The target is a bacterial polymerase beta nucleotidyltransferase domain-containing protein.

Target sequence: MDIGLSLKQLNRIIEALEQFENIKKAIVFGSRAKGNHKNGSDIDIAVIAEELDFRKICQIGSRLDDLDLPYKVDIVDYNAISNKELKEHIDRVGISLFTRIDTKI

Starting nanobody, numbered sequentially along its chain: QVQLVESGGGLVQPGGSLRLSCVDSRSLSSYFIPNWYRQAPGKERELVAALFDEGFSAYADSVKGRFTISRDNAKNTVYLQMRDLKPEDTAVYYCNLRVSTRGLPDPWGQGTQVTVSS

In silico complex, binder last:
Amino acid sequence: MDIGLSLKQLNRIIEALEQFENIKKAIVFGSRAKGNHKNGSDIDIAVIAEELDFRKICQIGSRLDDLDLPYKVDIVDYNAISNKELKEHIDRVGISLFTRIDTKI
Amino acid sequence: QVQLVESGGGLVQPGGSLRLSCVDSRSLSSYFIPNWYRQAPGKERELVAALFDEGFSAYADSVKGRFTISRDNAKNTVYLQMRDLKPEDTAVYYCNLRVSTRGLPDPWGQGTQVTVSS
């Protein structure tokens, strides 16, 4: 399966998202997750996070824009998705970039 | 508290093969994204392979086509199969699950040495 991103590009996205402690999981979806993306396709990422509001979504988007990737990275709040078909798509074909454990260890 | 033990390194001739293992005593590898890194003397640690969900894997250009990352969830083990080894692959190899506990980075294991020399 090929999502059209190099390991270096993926790692830069992951490192940027990891700086937001409230993000618990990040999932690539859309055409890149299905393997049918076109050149220049956006990168769609659903985030599962605590205390996520519009201001925080914008902060995440701005940090990803600062990476200056050749693609636009679109962030959606997974828990705010009302479209059932979109949520089922993410659940079925989404590719998890990372998951954060919130446990006392 | 990540407890990862790397093994399988050794001395090998150019063109040879090795399979590295990473045993996760916490059984977390099936929930997270296993990565392999390497660090050559005098260089920074570099990411060489990652295994994502659904069997998707990604590789650094320098190892693509020669290295394969995999896992065996029944054994709580992550593998790095290395083929067609070259002198520039000489390094200490580390695995990591990218587990982040609040305020603490994932600890590194001791790694396993791979030396490619005739």
């Amino acid at each position: 399966m090929d999502i059209g991103l190099s390991l270096k590009q993926l790692n830069r996205i992951i490192e940027a998202l990891e700086q937001f402690e409230n993000i618990k999981k990040a999932i690539v979806f859309g055409s890149r997750a299905k393997g049918n993306h076109k050149n220049g396709s956006d990168i769609d990422i659903a985030v599962i996070a605590e205390e996520l509001d519009f201001r925080k979504i914008c902060q995440i988007g701005s940090r990803l824009d600062d990476l200056d990737l050749p693609y636009k990275v679109d962030i959606v709040d997974y828990n705010a998705i009302s479209n059932k078909e979109l949520k089922e798509h993410i659940d079925r074909v989404g590719i998890s970039l990372f998951t954060r454990i919130d446990t006392k260890i | 508290q990540v407890q990862l033990v790397e093994s399988g390194g050794g001395l090998v001739q150019p063109g040879g093969s090795l399979r590295l293992s990473c045993v996760d005593s916490r059984s977390l590898s099936s929930y997270f994204i296993p990565n392999w890194y390497r660090q050559a003397p005098g260089k920074e640690r570099e990411l060489v392979a990652a295994l994502f969900d659904e069997g998707f894997s990604a590789y650094a250009d320098s190892v693509k086509g020669r290295f394969t990352i995999s896992r065996d969830n029944a054994k709580n083990t992550v593998y790095l199969q290395m083929r067609d080894l070259k002198p520039e692959d000489t390094a200490v190899y580390y695995c990591n699950l990218r587990v982040s506990t609040r305020g603490l980075p994932d600890p590194w294991g001791q790694g396993t040495q791979v030396t490619v020399s005739s």

All structures and binding effects described here are computed predictions, not measurements.

## Design 1: S100Y

Q: Is S100Y better, worse or the same as the starting nanobody for binding?

A: Better, by prediction. In CDR3, serine hydrogen-bonds to target R100. Tyrosine packs against target R100 and E18, hydrogen-bonds to E18 and pairs its backbone with target I101. Its longer reach probably helps, and this design becomes the parent for further changes.

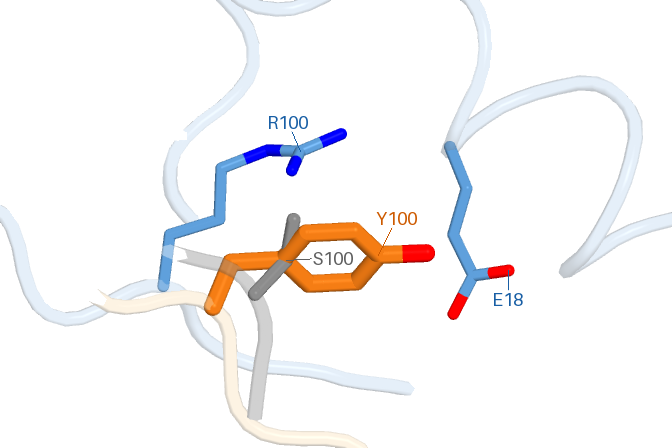
S100Y, with the old side chain gray, the new one orange, and target E18 and R100 blue. Dashes in these pictures mark polar contacts in a single prediction; a bond that most other predictions lack is treated as absent in the text.

## Design 2: A50P

Q: Is there any binding penalty from A50P?

A: Yes, a large predicted one, so the parent stays. This CDR2 alanine only grazes target L7, yet proline leaves no reliable model of the complex. Proline lacks a backbone NH and may distort the strand.

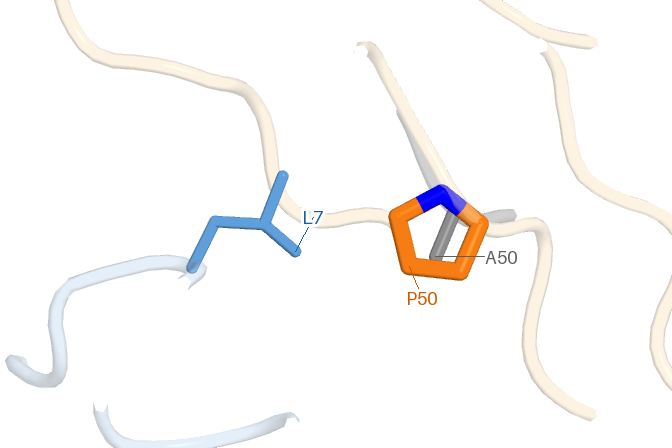
A50P beside target L7.

## Design 3: Y31F+G55N+T101V

Q: Which direction does binding move with Y31F+G55N+T101V?

A: Upward in the model, making this the parent. CDR2's N55 gains a backbone hydrogen bond with target M1. In CDR3, threonine's light touch on target I101 gives way to valine packing against target I105, while binder R102 pairs backbones with I101. CDR1 position 31 makes no lasting contact either way. The credit cannot be divided.

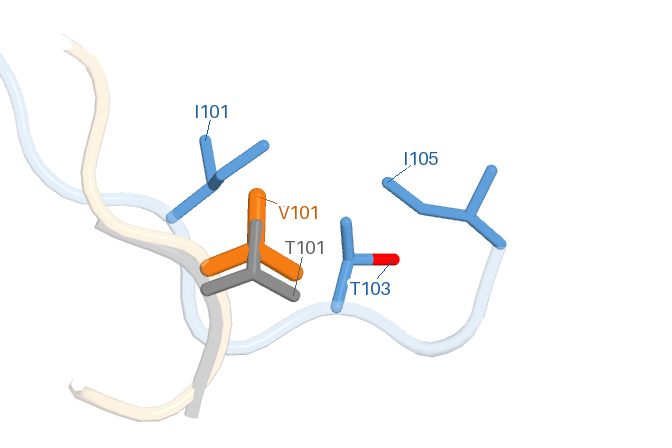
T101V with target I101, T103 and I105.

## Design 4: Y59V

Q: How does Y59V change affinity for the target?

A: Predicted affinity is about the same, and the parent stays. Either residue at this CDR2 position merely brushes target L7, so the ring seems dispensable. Binder I33 adds packing against target S96 without evident benefit.

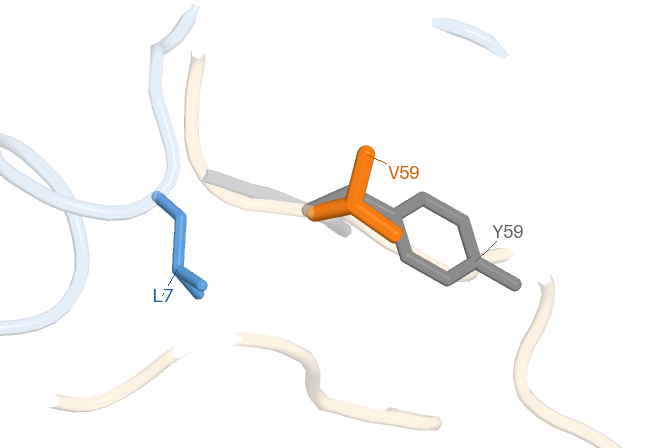
Y59V beside target L7.

## Design 5: I33L+Y59V

Q: Does I33L+Y59V compromise binding relative to the parent?

A: Yes, modelled binding weakens, and the pair is dropped. In CDR1, leucine loses isoleucine's packing against target L97, and binder R102 loses its backbone bond to target I101. Since Y59V alone is neutral, leucine's different branching is the likelier cause.

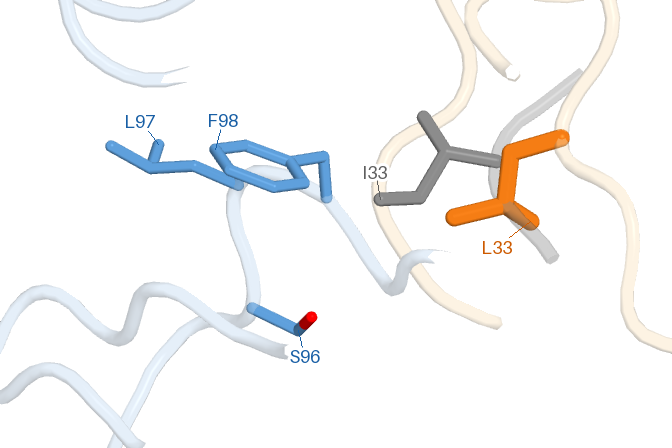
I33L with target S96, L97 and F98.

## Design 6: R26T+Y59R

Q: Is it true, as a colleague thinks, that R26T+Y59R binds more poorly than the parent?

A: Yes, far more poorly by prediction, so neither change is kept. CDR1 position 26 loses a faint contact with target I105, while position 59 still skims target L7. Binder N55 and R102 lose their backbone bonds to the target, although R102 gains a salt bridge with target D102. Neither change can be singled out.

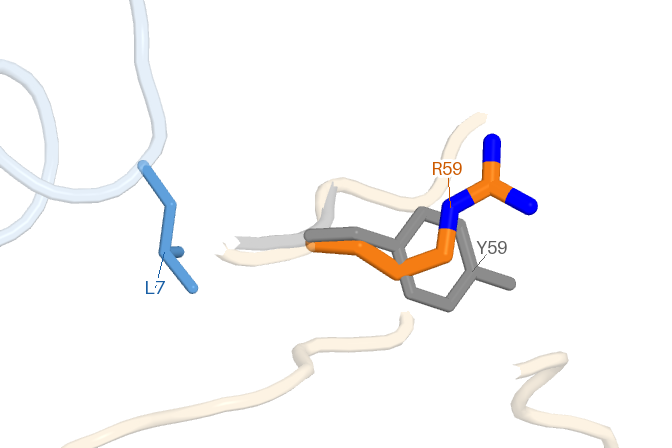
Y59R beside target L7.

## Design 7: I33Y+Y100S

Q: Is I33Y+Y100S better, worse or the same as the parent?

A: Worse in the calculation, and the parent stays. Position 33 loses target L97. Serine keeps the backbone bond with target I101 but trades target E18 for a hydrogen bond to target R100. Binder R98 also leaves target N11, I14 and E18 for the backbone of L97. Either change could be responsible.

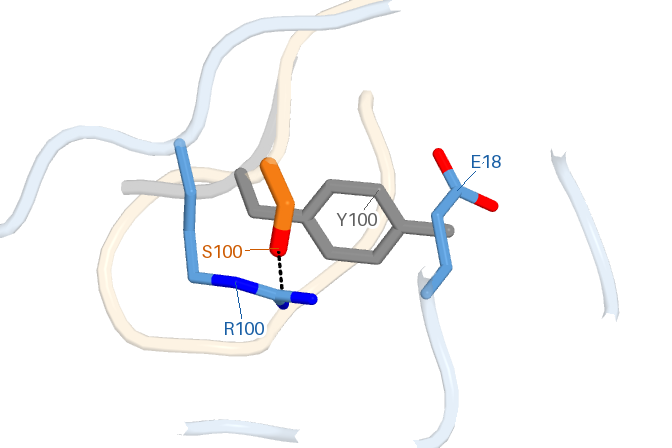
Y100S with target E18 and R100.

## Design 8: I33L

Q: Is there any binding penalty from I33L alone?

A: Yes, a penalty is predicted, so isoleucine stays. Packing against target L97 fades to glancing contact with S96 and L97, and binder N55 and R102 lose their backbone bonds to the target. The two side chains are similarly hydrophobic, suggesting that shape matters in this parent.

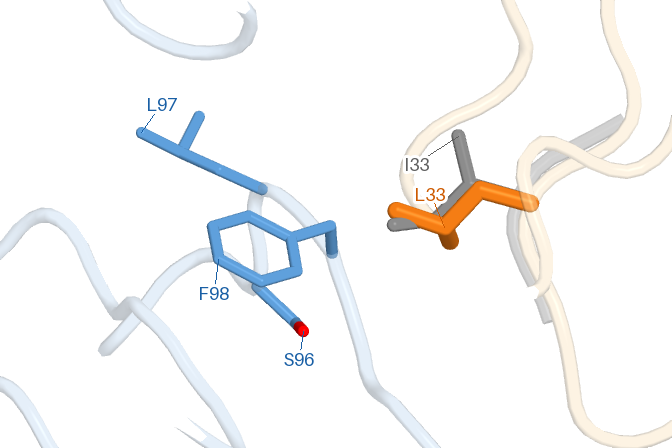
I33L near target S96, L97 and F98.

## Design 9: I33V+A50S+D53N

Q: Which way does binding move with I33V+A50S+D53N?

A: Computed binding stays roughly flat, and the parent is retained. Valine loosens the contact with target L97, while binder F52 gains packing against target I95, perhaps compensating. In CDR2, positions 50 and 53 still only graze target L7 and I95, respectively.

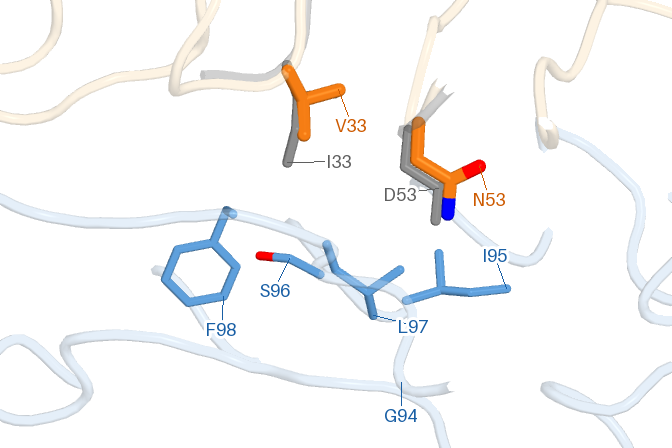
I33V+D53N with target G94 through F98.

## Design 10: R26K+I33T

Q: How does R26K+I33T change affinity?

A: It is expected to lower it sharply, and is discarded. Lysine loses arginine's slight contact with target I105. Binder positions 33 and 52 both stop packing against target L97, and binder Y100 loses its hydrogen bond to target E18. Polar threonine may suit that hydrophobic spot poorly, though it is not tested alone.

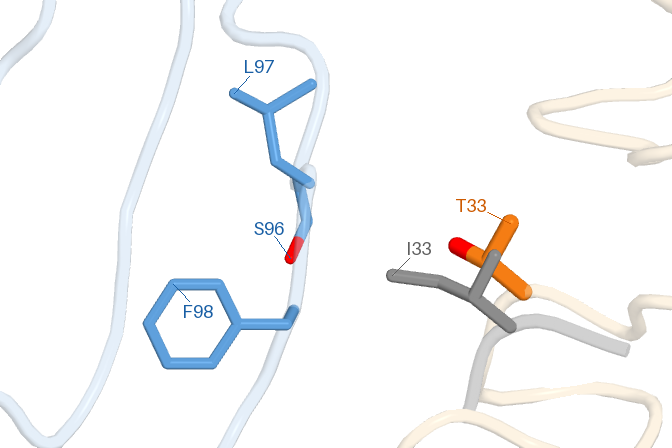
I33T with target S96, L97 and F98.

## Design 11: N55I+R102Y

Q: Does N55I+R102Y compromise binding relative to the parent?

A: Yes, according to the prediction, so the parent stands. Isoleucine loses the backbone bond with target M1, and the CDR3 tyrosine loses the one with target I101. Tyrosine instead packs against target T103 and K104 and hydrogen-bonds to the K104 backbone, apparently too little in exchange.

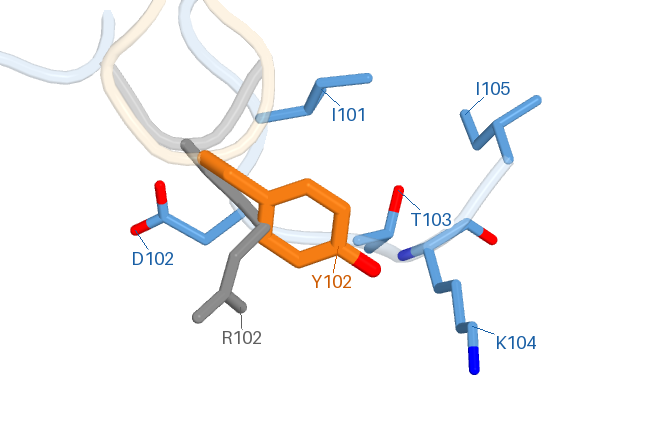
R102Y with target I101 through I105.

## Design 12: F32L+F52D+V101K

Q: A colleague expects F32L+F52D+V101K to bind more poorly than the parent. Do you agree?

A: Yes, predicted binding is far weaker, with no trustworthy bound structure, and the parent stays. There, binder F32 packs against target T99 and I101, binder F52 against target L10, I14 and L97, and binder V101 against target I105. Placing charges against such hydrophobic surfaces is plausibly costly, but the changes are not separated.

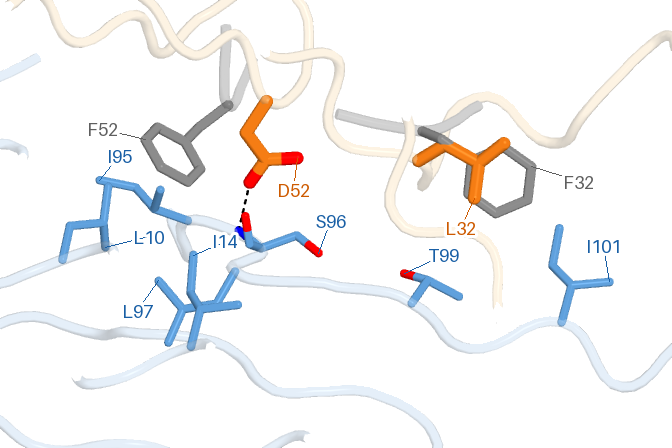
F32L+F52D with target residues including L10, I14, L97, T99 and I101.

## Design 13: R98H+V99G+R102T

Q: Is R98H+V99G+R102T better, worse or the same as the parent?

A: Far worse by prediction, and it is dropped. The binder cannot be placed reliably. In the parent's CDR3, R98 engages target N11, I14 and E18, while binder V99 and R102 meet target I101. Lost charge, lost packing and glycine's flexibility could each contribute.

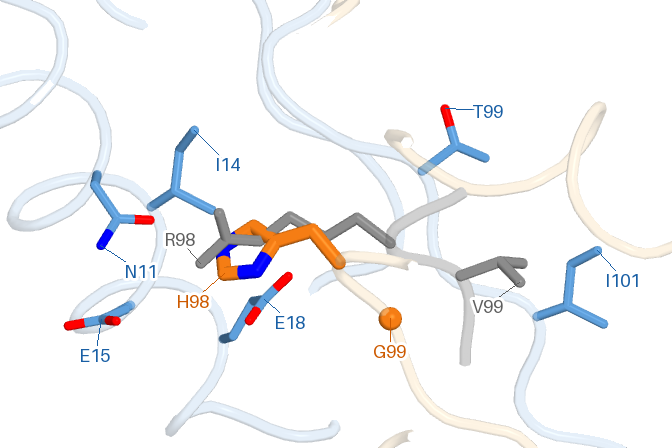
R98H+V99G with target N11, I14, E15, E18, T99 and I101.

## Design 14: F32L+Y59V

Q: Is there any binding penalty from F32L+Y59V?

A: None; it is a predicted bonus, and this becomes the parent. CDR1's L32 keeps target T99 but releases target I101. Binder Y100 adds a backbone bond with T99, and binder I33 and F52 add packing against target S96 and I95, respectively. Since Y59V alone is neutral, the smaller residue at 32 may let the binder settle closer.

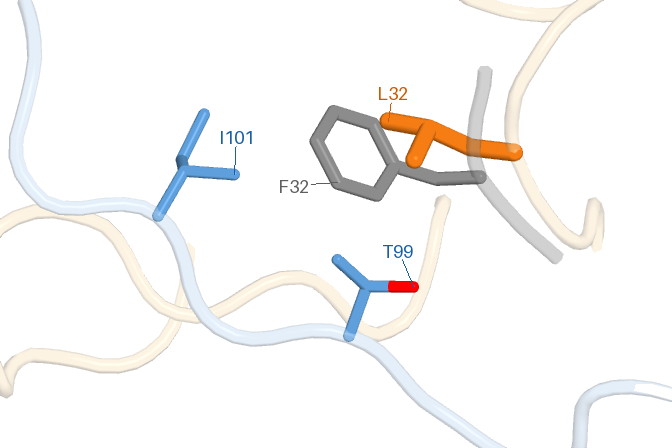
F32L with target T99 and I101.

## Design 15: D53N+R98Y+R102L

Q: Which direction does binding move with D53N+R98Y+R102L?

A: Steeply downward in the model, so the parent stays. Binder N53 remains peripheral. Tyrosine loses arginine's contacts, including the salt bridge to target E18, and binder Y100 loses its E18 hydrogen bond. Leucine exchanges target I101 and D102 for packing against target R100. Removing positive charges near acidic residues may contribute.

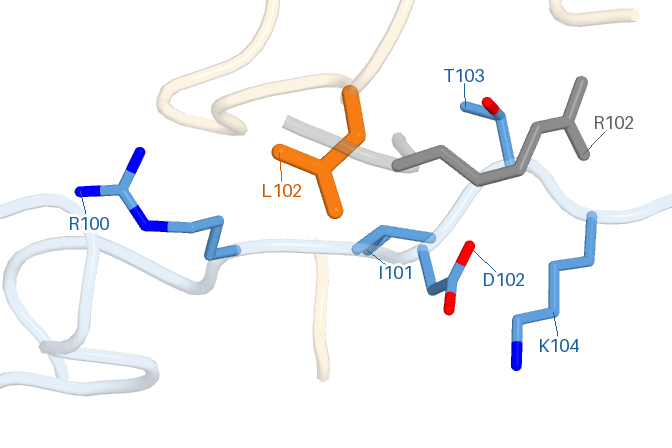
R102L with target R100 through K104.

## Design 16: L28P+A50D

Q: How does L28P+A50D change affinity?

A: Predicted affinity falls greatly, with no dependable complex, and the pair is rejected. In the parent, CDR1's L28 rests against target I105 and binder A50 brushes target L7. Proline could distort the loop, or position 50 could accommodate a charge poorly.

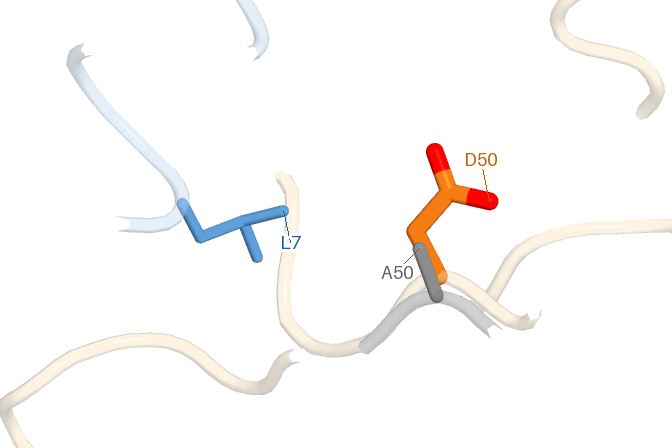
A50D beside target L7.

## Design 17: L28R+Y100T

Q: Does L28R+Y100T compromise binding relative to the parent?

A: Yes, computed binding weakens, and the parent remains. Arginine loses leucine's hydrophobic contact with target I105. Threonine only skims target R100 and I101, giving up tyrosine's bonds to target E18 and the backbone of T99 and I101. Either loss could matter.

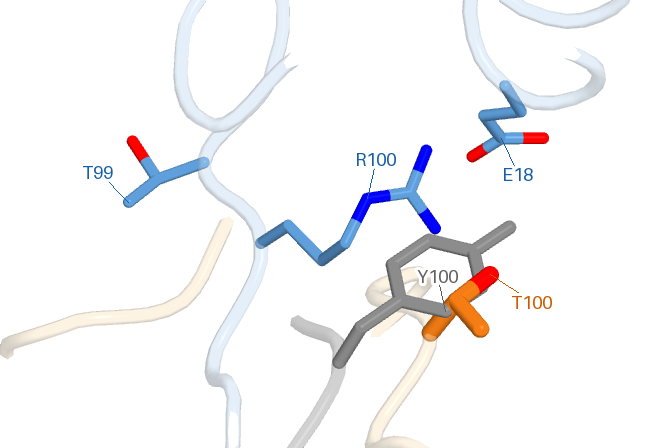
Y100T with target E18, T99 and R100.

## Design 18: I33L+A58P

Q: Is it true, as a colleague suspects, that I33L+A58P binds more poorly than the parent?

A: No, it is predicted to bind more strongly, and becomes the parent. Position 33 shifts from target S96 and L97 to F98, while the CDR2 proline keeps alanine's packing against target L7. Binder R98 leaves target N11, packs against F98 and bonds to the backbone of target L97 and T99. Binder L32 releases T99. Since I33L hurts an earlier parent, its effect probably depends on proline or the intervening changes.

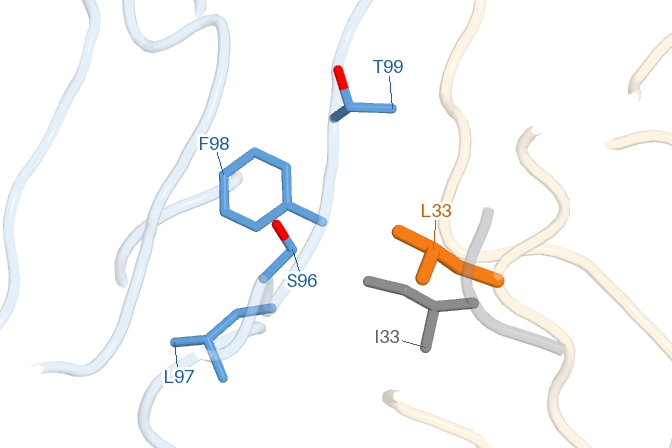
I33L with target S96 through T99.

## Design 19: N55Y

Q: Is N55Y better, worse or the same as the parent?

A: Worse, by prediction, so asparagine stays. The backbone bond with target M1 dwindles to a light touch, and binder V99 stops packing against target T99. Isoleucine also loses that bond, suggesting that asparagine supports a loop shape suited to it.

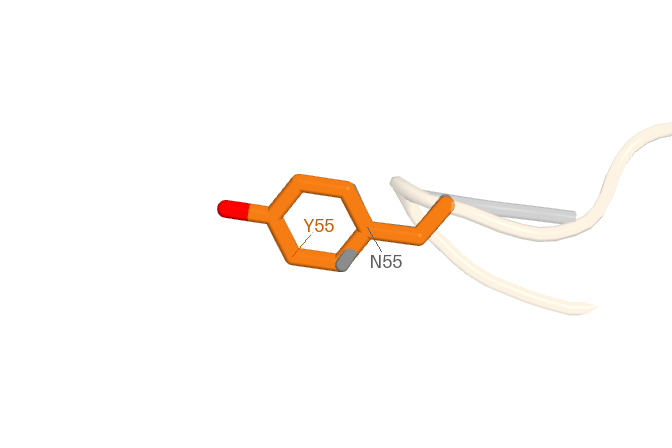
N55Y, with no target residue near enough to draw.

## The resulting nanobody

The best overall is design 18, predicted to bind far better than the start. It carries Y31F+F32L+I33L+G55N+A58P+Y59V+S100Y+T101V.

Final sequence: QVQLVESGGGLVQPGGSLRLSCVDSRSLSSFLLPNWYRQAPGKERELVAALFDENFSPVADSVKGRFTISRDNAKNTVYLQMRDLKPEDTAVYYCNLRVYVRGLPDPWGQGTQVTVSS

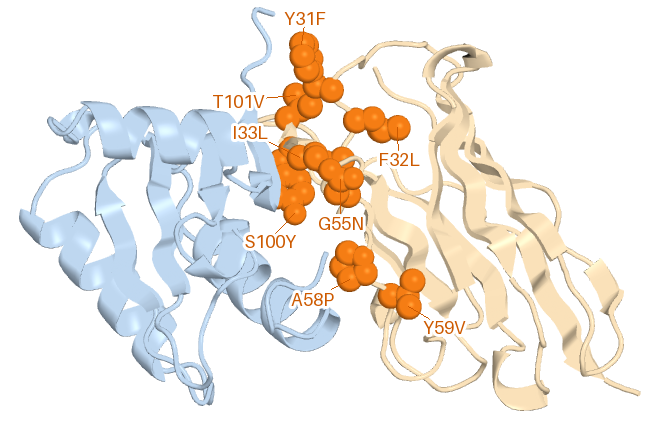
The final complex, with the target pale blue, the binder pale orange and changed side chains as orange spheres.

The predictions favor a hydrophobic face, formed by binder framework L47 and CDR2's F52, F56 and P58, over target L7, L10, I14, I95 and L97. Alongside it, they favor asparagine at binder position 55, pairing with the backbone of target M1. Binder position 33 suits an aliphatic side chain whose best shape depends on the surrounding sequence.

In CDR3, they favor backbone pairing with target T99 and I101, tyrosine at 100 reaching target E18, and valines at 99 and 101 for packing. Arginines suit 98 and 102, the first lying against target F98 and the second forming salt bridges with target E50 and D102.

They disfavor proline at binder position 50 and tyrosine at 55. Combined changes also caution against charges at 28, 50, 52 or 101, polar residues at 33, small residues at 100, and removing the CDR3 arginines.